# Reading a minibinder interface with the But2 domain protein

The starting design is a 64-residue, three-helix minibinder that lays its first helix across strands and loops of its target, Ubiquitin 3 binding protein But2 C-terminal domain-containing protein.

Target sequence: MMTRLLITVIYLAASALAQVPPGWTNVFSPSNLYIYDVSNGAISDLSPTALVFKSPTNGGRDKTTLLTFKYPAGTNGKQCQLFFNFDQAADATSRWDGSGRLDIFSSNSVAPGKTSGWPPGNQRNNHLGRWKKSATPWADWEATYGGLSVPQPCKPPGTVQGFEIVGVYDNTYVTYTNALSGVRIAYR

Starting binder: MTEEEKQLKLIEAQLAEFIEDLAEFKGKSVDDYLEEELSKTPKGSPRYAIFERLQERWERKKKQ

In silico complex, binder last:
């Protein structure tokens, strides 16, 4: 009994270690996810899952996911870059269907929490780049347009920063549990 | 209600909102889509229960 419990605890702790993209030493996850309705500007309650849906037949009722990151103390003086982790083996309920692409934008401000519509909406700012599904859990950068799509100095610890993931080619369905997959900021 | 239960109800409500559009995106009926998702989801998981409830909601909607 005790030996099995000890082994289980060690195994779970080891399996809970964050995946790290090649060439990087650490990652951190968003502190908050919110589902955004493109058609009316509504922001969901705090969500444990991401949801991105873009279709030519949904009457413009696209969904995007708004992400809030808070820089931890460990990023001080480090380089940072955004990555997308998609690990269906770790989360059998995750999906990345359609285009096999996912766009990431910066936000002018972080989502404030649940709203029924505008204001403030998603506050979409710069298109940072595009990920393409790969043979590993770490998506490939198909395009990089600046910001955290390329390595750059991390923001100061405690900085709060927002992003949005968006469907591509009117042909995208993405869902995942943030604890198991998703957008990460890697640092080294 | 626990925080986990609240979060699961949020996920269920979000999926229920656009289930018809999602099924159409997948090229399936809602019934076929939900059966496919159930087959891919670990039985006994919280997500499996969500898909079962979505299936029940859809059955009720079809009878109206």
């Amino acid at each position: 009994m005790m030996t099995r419990l000890l082994i289980t605890v060690i195994y779970l702790a080891a399996s809970a270690l964050a995946q790290v993209p090649p060439g990087w030493t650490n990652v951190f996850s968003p502190s908050n996810l919110y589902i955004y309705d493109v058609s009316n500007g509504a922001i969901s309650d705090l969500s444990p899952t991401a949801l991105v849906f873009k279709s030519p037949t949904n009457g413009g009722r696209d969904k995007t996911t708004l992400l809030t990151f808070k820089y931890p103390a460990g990023t001080n003086g480090k380089q940072c870059q955004l990555f997308f982790n998609f690990d269906q083996a770790a989360d059998a309920t995750s999906r990345w269907d359609g285009s096999g692409r996912l766009d990431i934008f910066s936000s002018n401000s972080v989502a404030p929490g649940k709203t029924s519509g505008w204001p403030p909406g998603n506050q979409r700012n710069n298109h940072l780049g595009r990920w393409k599904k790969s043979a590993t859990p770490w998506a490939d950068w198909e395009a990089t347009y600046g910001g955290l799509s390329v390595p750059q100095p991390c923001k100061p610890p405690g900085t709060v920063q927002g992003f949005e993931i968006v469907g591509v080619y009117d042909n995208t369905y993405v869902t995942y549990t943030n604890a198991l997959s998703g957008v990460r900021i890697a640092y080294r | 209600m626990t925080e986990e239960e609240k979060q699961l109800k949020l996920i269920e409500a979000q999926l229920a909102e656009f289930i018809e559009d999602l099924a159409e995106f997948k090229g399936k009926s809602v019934d076929d889509y939900l059966e496919e998702e159930l087959s891919k989801t670990p039985k006994g998981s919280p997500r499996y229960a969500i898909f079962e409830r979505l299936q029940e909601r859809w059955e009720r909607k079809k009878k109206q």

The binder's Phe18, Leu22 and Phe25 cover a hydrophobic patch formed by target Leu51, Phe53 and Tyr173. Around it, binder Glu17, Asp21, Lys26 and Glu37 form salt bridges with target Lys63, Arg61, Asp97 and Arg95, respectively.

All structures and binding effects here are computed, not measured, and reflect how a structure prediction model scores the interface. Each mutant is built on the current lead, initially the starting design.

## L10V+F25M+K26F

In helix 1, binder Leu10 touches target Asp45 and Ser47, binder Phe25 meets target Phe53 and Tyr173, and binder Lys26 pairs with target Asp97. What do valine, methionine and phenylalanine do here?

Result: The mutant is far inferior by the score and cannot be placed reliably. Losing both an aromatic contact and a salt bridge may explain it.

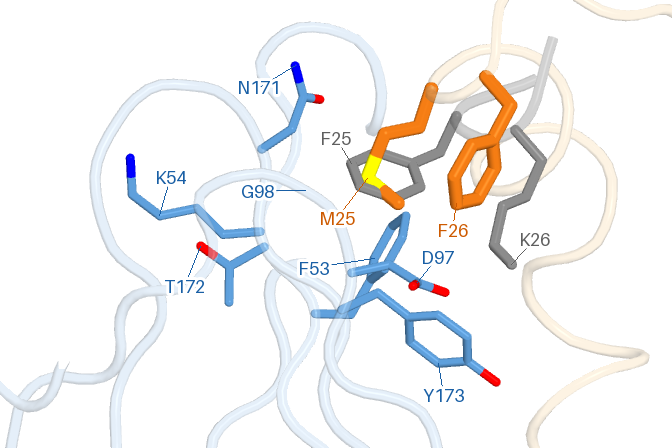
F25M and K26F near target Phe53, Asp97 and Tyr173, with old side chains gray, new ones orange and target residues blue. Throughout, dashed lines are the polar contacts of just the one model drawn; some don't hold up in repeat predictions, and the text doesn't count them.

## L22M+Q55R

Binder Leu22 rests against target Phe53 and Tyr173, while binder Gln55, in helix 3, has no lasting partner. How do methionine and arginine fare?

Result: They are predicted to weaken binding greatly, leaving the pose uncertain. Flexible methionine may fit the rings less well than leucine, though neither replacement is isolated.

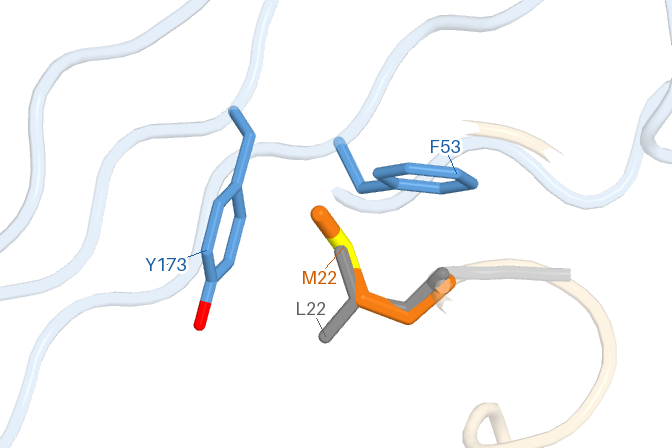
L22M beside target Phe53 and Tyr173.

## L10V+Y33R+K40Y

In helix 2, binder Tyr33 grazes target Tyr173 and binder Lys40 sits near the similarly charged target Arg95. What if they become arginine and tyrosine, while binder Leu10, by target Asp45, shrinks to valine?

Result: Predicted binding falls sharply. With no dependable pose, the contacts offer no explanation.

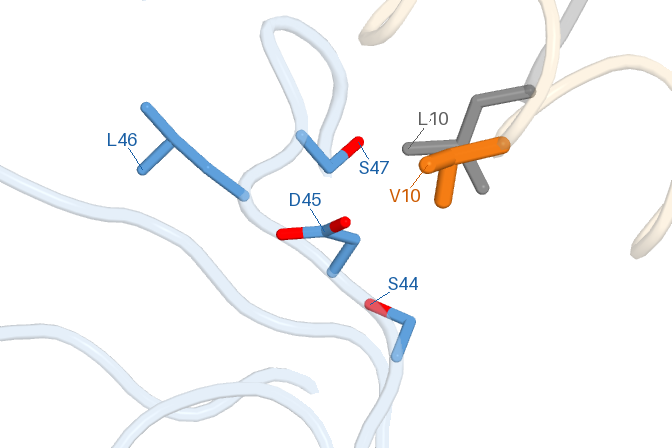
L10V beside target Ser44 through Ser47.

## F25N+G27D

Binder Phe25 contacts target Phe53, Asp97 and Asn171 through Tyr173; the binder's loop residue Gly27 has no stable contact. What comes of asparagine and aspartate?

Result: The pair is far inferior by the score, with no settled placement. A small amide probably cannot replace the ring's broad nonpolar surface.

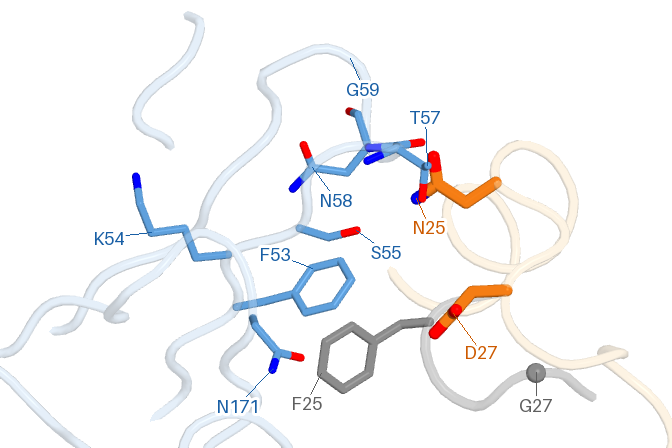
F25N and G27D, overlaid on the earlier pose, near target Phe53, Asn58 and Asn171.

## L10K+E24K+R47K

Binder Leu10 lies against target Asp45 and Ser47, binder Glu24 brushes target Thr57, and binder Arg47, in helix 3, meets target Thr93. What if all become lysine?

Result: This is predicted to weaken binding. Binder Lys24 leans on target Thr57 and binder Lys47 retains target Thr93, but binder Lys10 only skims target Leu46. Looser packing early in helix 1 may contribute.

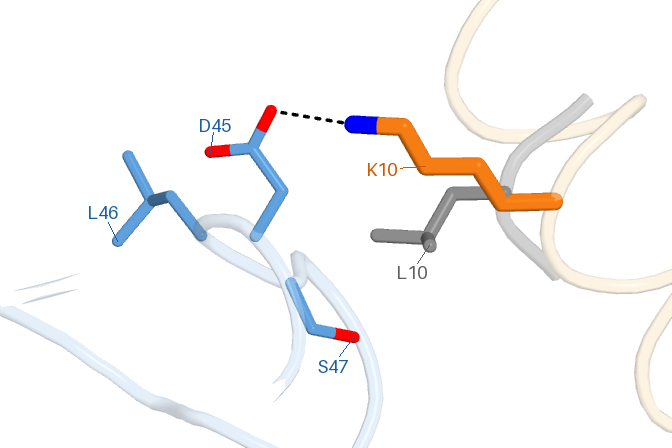
L10K beside target Asp45, Leu46 and Ser47.

## D21E+K40R

Binder Asp21 pairs with target Arg61 and touches target Phe53 and Asn58; binder Lys40 neighbors target Arg95. What do larger side chains of unchanged charge do?

Result: The mutant is superior by the score and becomes the current lead. Binder Glu21 keeps the same partners, while binder Arg40 now lies against target Arg95. Arginines can stack despite their like charges, which may help here.

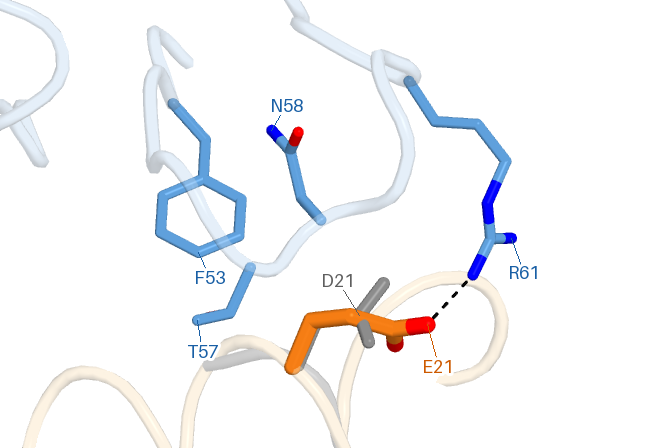
D21E with target Phe53, Asn58 and Arg61.

## Q7R+L10G+I11L

Early in helix 1, binder Gln7 meets target Pro48, binder Leu10 covers target Ser44 and Asp45, and binder Ile11 touches target Thr49. How do arginine, glycine and leucine compare?

Result: They are predicted to weaken binding. Binder Arg7 and Leu11 add contacts with target Leu46 and Leu51, but binder Gly10 holds nothing. Glycine's missing side chain and poor helix propensity may outweigh the additions.

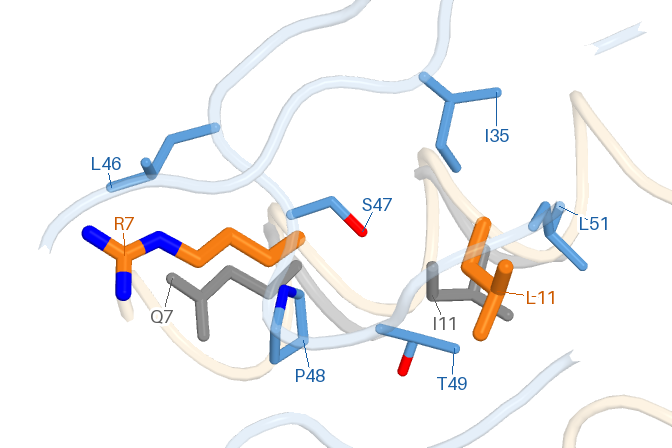
I11L and Q7R near target Leu46, Pro48, Thr49 and Leu51.

## L10F+F18Y+F25N

Binder Phe18 contacts target Leu51, Phe53 and Lys63. What if it gains a hydroxyl, binder Leu10 becomes phenylalanine beside target Asp45, and binder Phe25 becomes asparagine beside target Tyr173?

Result: Predicted binding is much weaker and the pose unresolved. Both mutants carrying F25N fare this way, casting suspicion on the lost ring without isolating it.

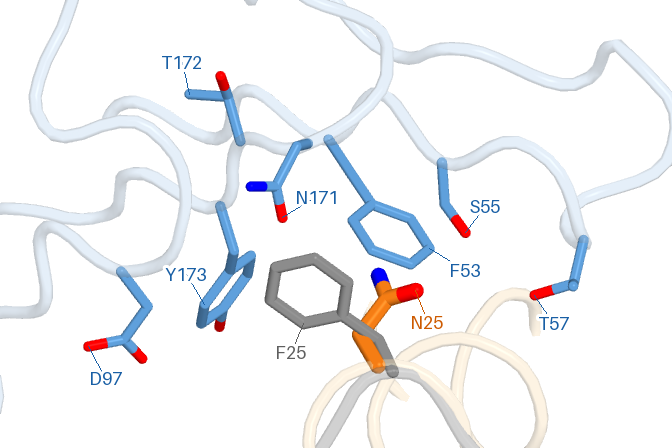
F25N, overlaid on the earlier pose, near target Phe53, Asp97 and Tyr173.

## L15Y+F18I+E21D

Binder Leu15 just reaches target Leu51 and Tyr173, binder Phe18 covers target Leu51 and Phe53, and binder Glu21 pairs with target Arg61. What follows from tyrosine, isoleucine and a return to aspartate?

Result: The combination is predicted to strengthen binding greatly and becomes the current lead, retaining K40R. Binder Tyr15 settles against target Leu51 and Tyr173, hydrogen bonding to the latter, while binder Ile18 and Asp21 keep their predecessors' partners. Binder Thr41 also gains a hydrogen bond to target Arg95. Tyrosine plausibly fills unused space, but credit belongs to the whole set.

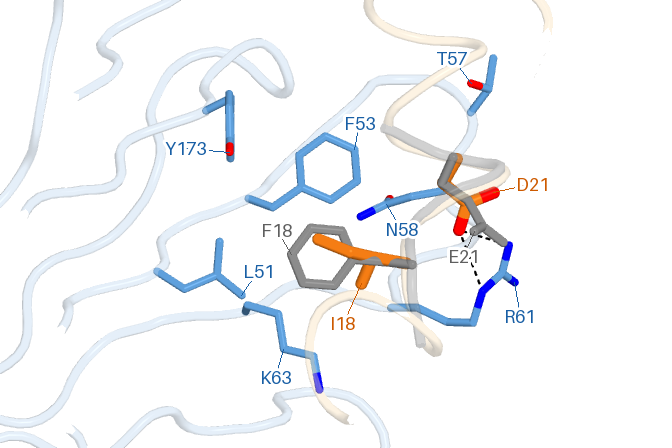
E21D and F18I with target Leu51, Phe53, Arg61 and Lys63.

## Q14N+D21N

Binder Gln14 touches target Ile35 and hydrogen bonds to target Lys63; binder Asp21 bridges to target Arg61. How does asparagine serve at both positions?

Result: By the score, it is far inferior. Binder Asn21 keeps its packing but loses the salt bridge, and the shorter binder Asn14 loses the hydrogen bond. Charge and reach may both matter.

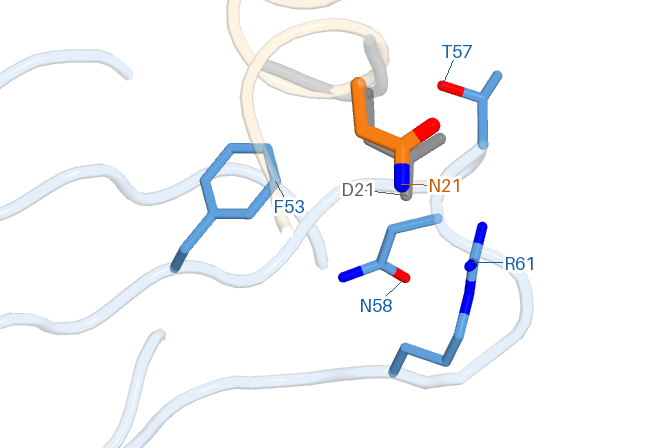
D21N with target Phe53, Asn58 and Arg61.

## E24K+G44D+R47V

Binder Glu24 and Arg47 now hydrogen bond to target Thr57 and Tyr173, respectively, and the binder's loop residue Gly44 grazes target Thr3 and Ile7. What happens with lysine at 24, aspartate at 44 and valine at 47?

Result: Binding is predicted to weaken. Binder Lys24 and Val47 still touch the target, unlike binder Asp44, but both hydrogen bonds vanish, a likely cost.

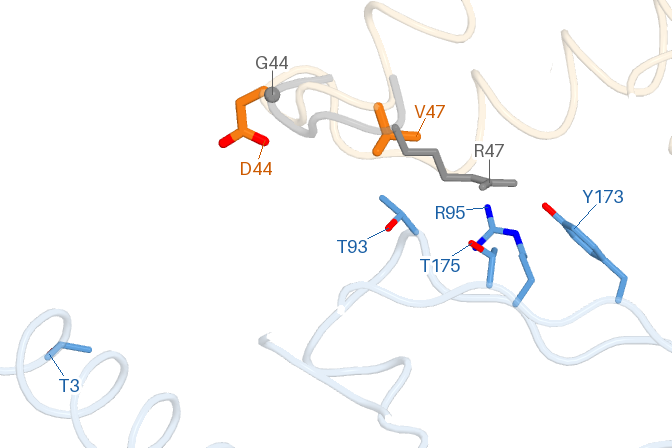
R47V and G44D near target Thr3, Thr93 and Tyr173.

## I11D+D21I

Binder Ile11 rests on target Pro48 and Thr49, while binder Asp21 pairs with target Arg61. What if they trade side chains?

Result: The swap is predicted to weaken binding substantially. Binder Asp11 makes only glancing contacts, binder Ile21 cannot form the salt bridge, and binder Phe25 loses target Phe53. Each site appears to receive unsuitable chemistry.

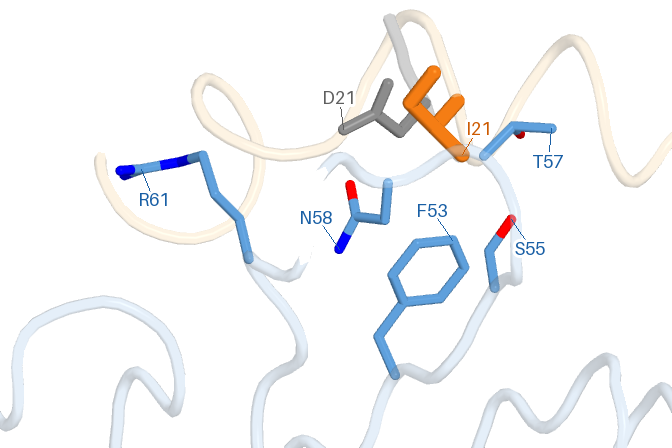
D21I with target Phe53, Thr57, Asn58 and Arg61.

## E37M+R40K

Target Arg95 forms a salt bridge with binder Glu37 and lies against binder Arg40. How does it respond to methionine and lysine?

Result: The mutant is inferior by the score. Binder Met37 hardly reaches target Arg95, and binder Lys40 stays nearby without packing, probably leaving repulsion with no acid to offset it.

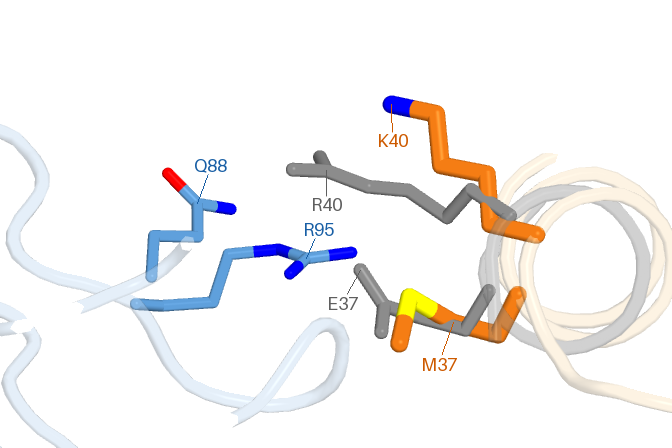
R40K and E37M near target Gln88 and Arg95.

## E17Q+L22G

Binder Glu17 pairs with target Lys63 but also sits near the acidic target Asp37; binder Leu22 contacts target Phe53 and Tyr173. What do glutamine and glycine change?

Result: Predicted binding drops steeply, and the binder adopts a different pose. The salt bridge disappears and binder Gly22 merely brushes target Tyr173; either loss could unseat the helix.

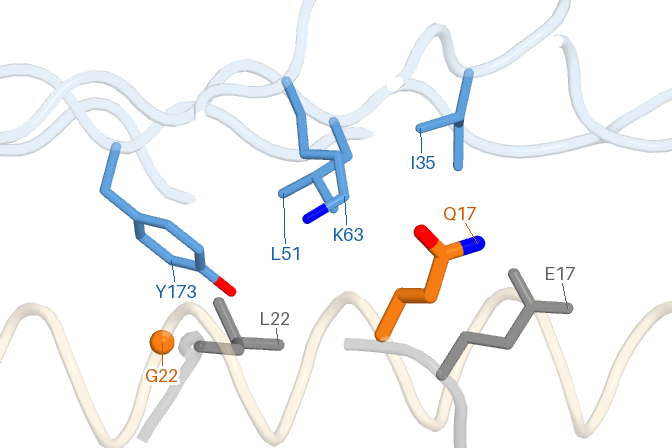
E17Q and L22G, with the old binder overlaid on the new pose, near target Ile35, Leu51, Lys63 and Tyr173.

## K26I+R47V

Binder Lys26 pairs with target Asp97, and binder Arg47 reaches target Thr93 and Tyr173. How do branched hydrophobic replacements perform?

Result: They are inferior by the score. Binder Ile26 scarcely meets target Asp97, binder Val47 keeps only target Thr93, and binder Thr41 loses its hydrogen bond to target Arg95. The missing polar links are a plausible cause.

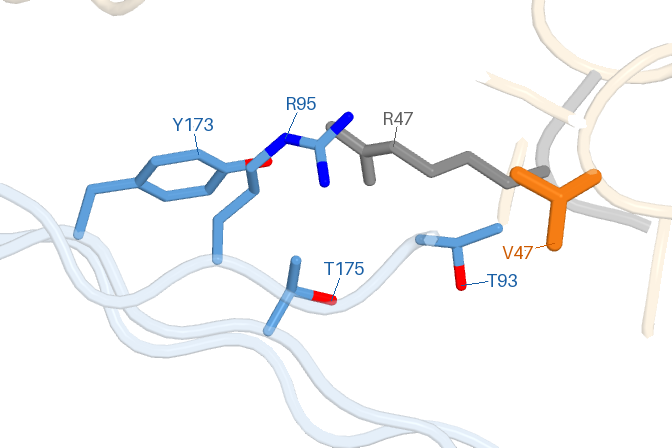
R47V near target Thr93, Arg95 and Tyr173.

## L22Q+G44D+R47A

Binder Leu22 and Arg47 both engage target Tyr173, while binder Gly44 lightly touches target Thr3 and Ile7. What about glutamine at 22, aspartate at 44 and alanine at 47?

Result: This set is predicted to weaken binding greatly, and the pose shifts. Binder Gln22 loses target Phe53, and binder Ala47 meets target Ala92 and Thr93 without the hydrogen bond. A polar amide probably suits the aromatic patch poorly.

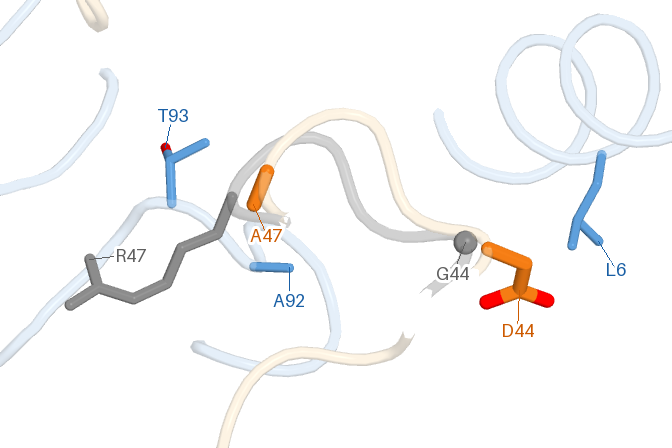
R47A and G44D, with the old binder overlaid on the new pose, near target Leu6, Ala92 and Thr93.

## L22I+E37D+R47K

Binder Leu22 touches target Phe53 and Tyr173, binder Glu37 pairs with target Arg95, and binder Arg47 hydrogen bonds to target Tyr173. What if each becomes a close chemical relative?

Result: The mutant is far inferior by the score. Binder Ile22 and Asp37 keep their partners, but binder Lys47 and Tyr15 no longer hydrogen bond to target Tyr173. New hydrogen bonds join binder Tyr15 to target Thr175 and binder Tyr33 to target Tyr173, so the contacts only partly explain the drop.

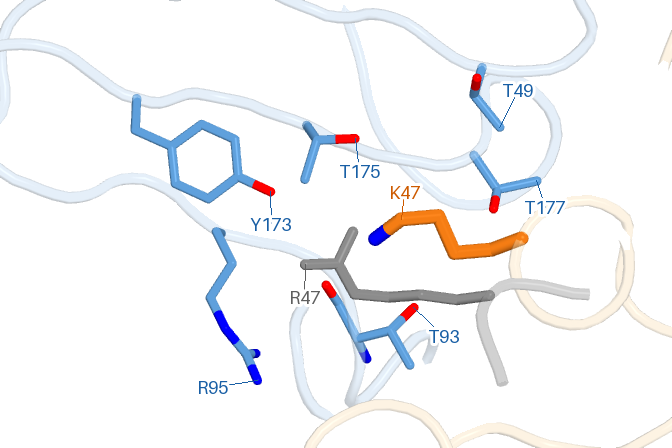
R47K near target Thr93, Tyr173 and Thr175.

## The final design and what the target favors

The best design comes from the L15Y+F18I+E21D mutant. It differs from the start by L15Y+F18I+K40R, is far superior to it by the score, and has a confidently predicted interface.

Final binder: MTEEEKQLKLIEAQYAEIIEDLAEFKGKSVDDYLEEELSRTPKGSPRYAIFERLQERWERKKKQ

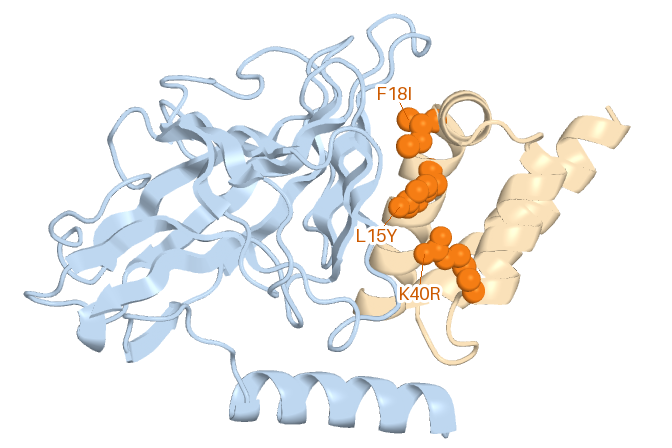
The final complex, with the target pale blue, the binder pale orange and side chains that differ from the start as orange spheres.

The predictions favor a hydrophobic helix face over target Leu51, Phe53 and Tyr173. On the binder, that means a hydrogen-bonding tyrosine at 15, isoleucine at 18, leucine at 22 and an aromatic ring at 25, extended by nonpolar side chains at 10 and 11.

Around this center, they favor binder acids at 17, 21 and 37 facing target Lys63, Arg61 and Arg95, binder Lys26 facing target Asp97, and binder Arg40 against target Arg95. Binder Gln14, Glu24 and Arg47 supply hydrogen bonds to target Lys63, Thr57 and Tyr173.

Since every mutant combines replacements, these preferences are inferences. The predictions argue against small or polar side chains at binder positions 22 and 25, against removing salt bridges, and against assuming that similar side chains are interchangeable.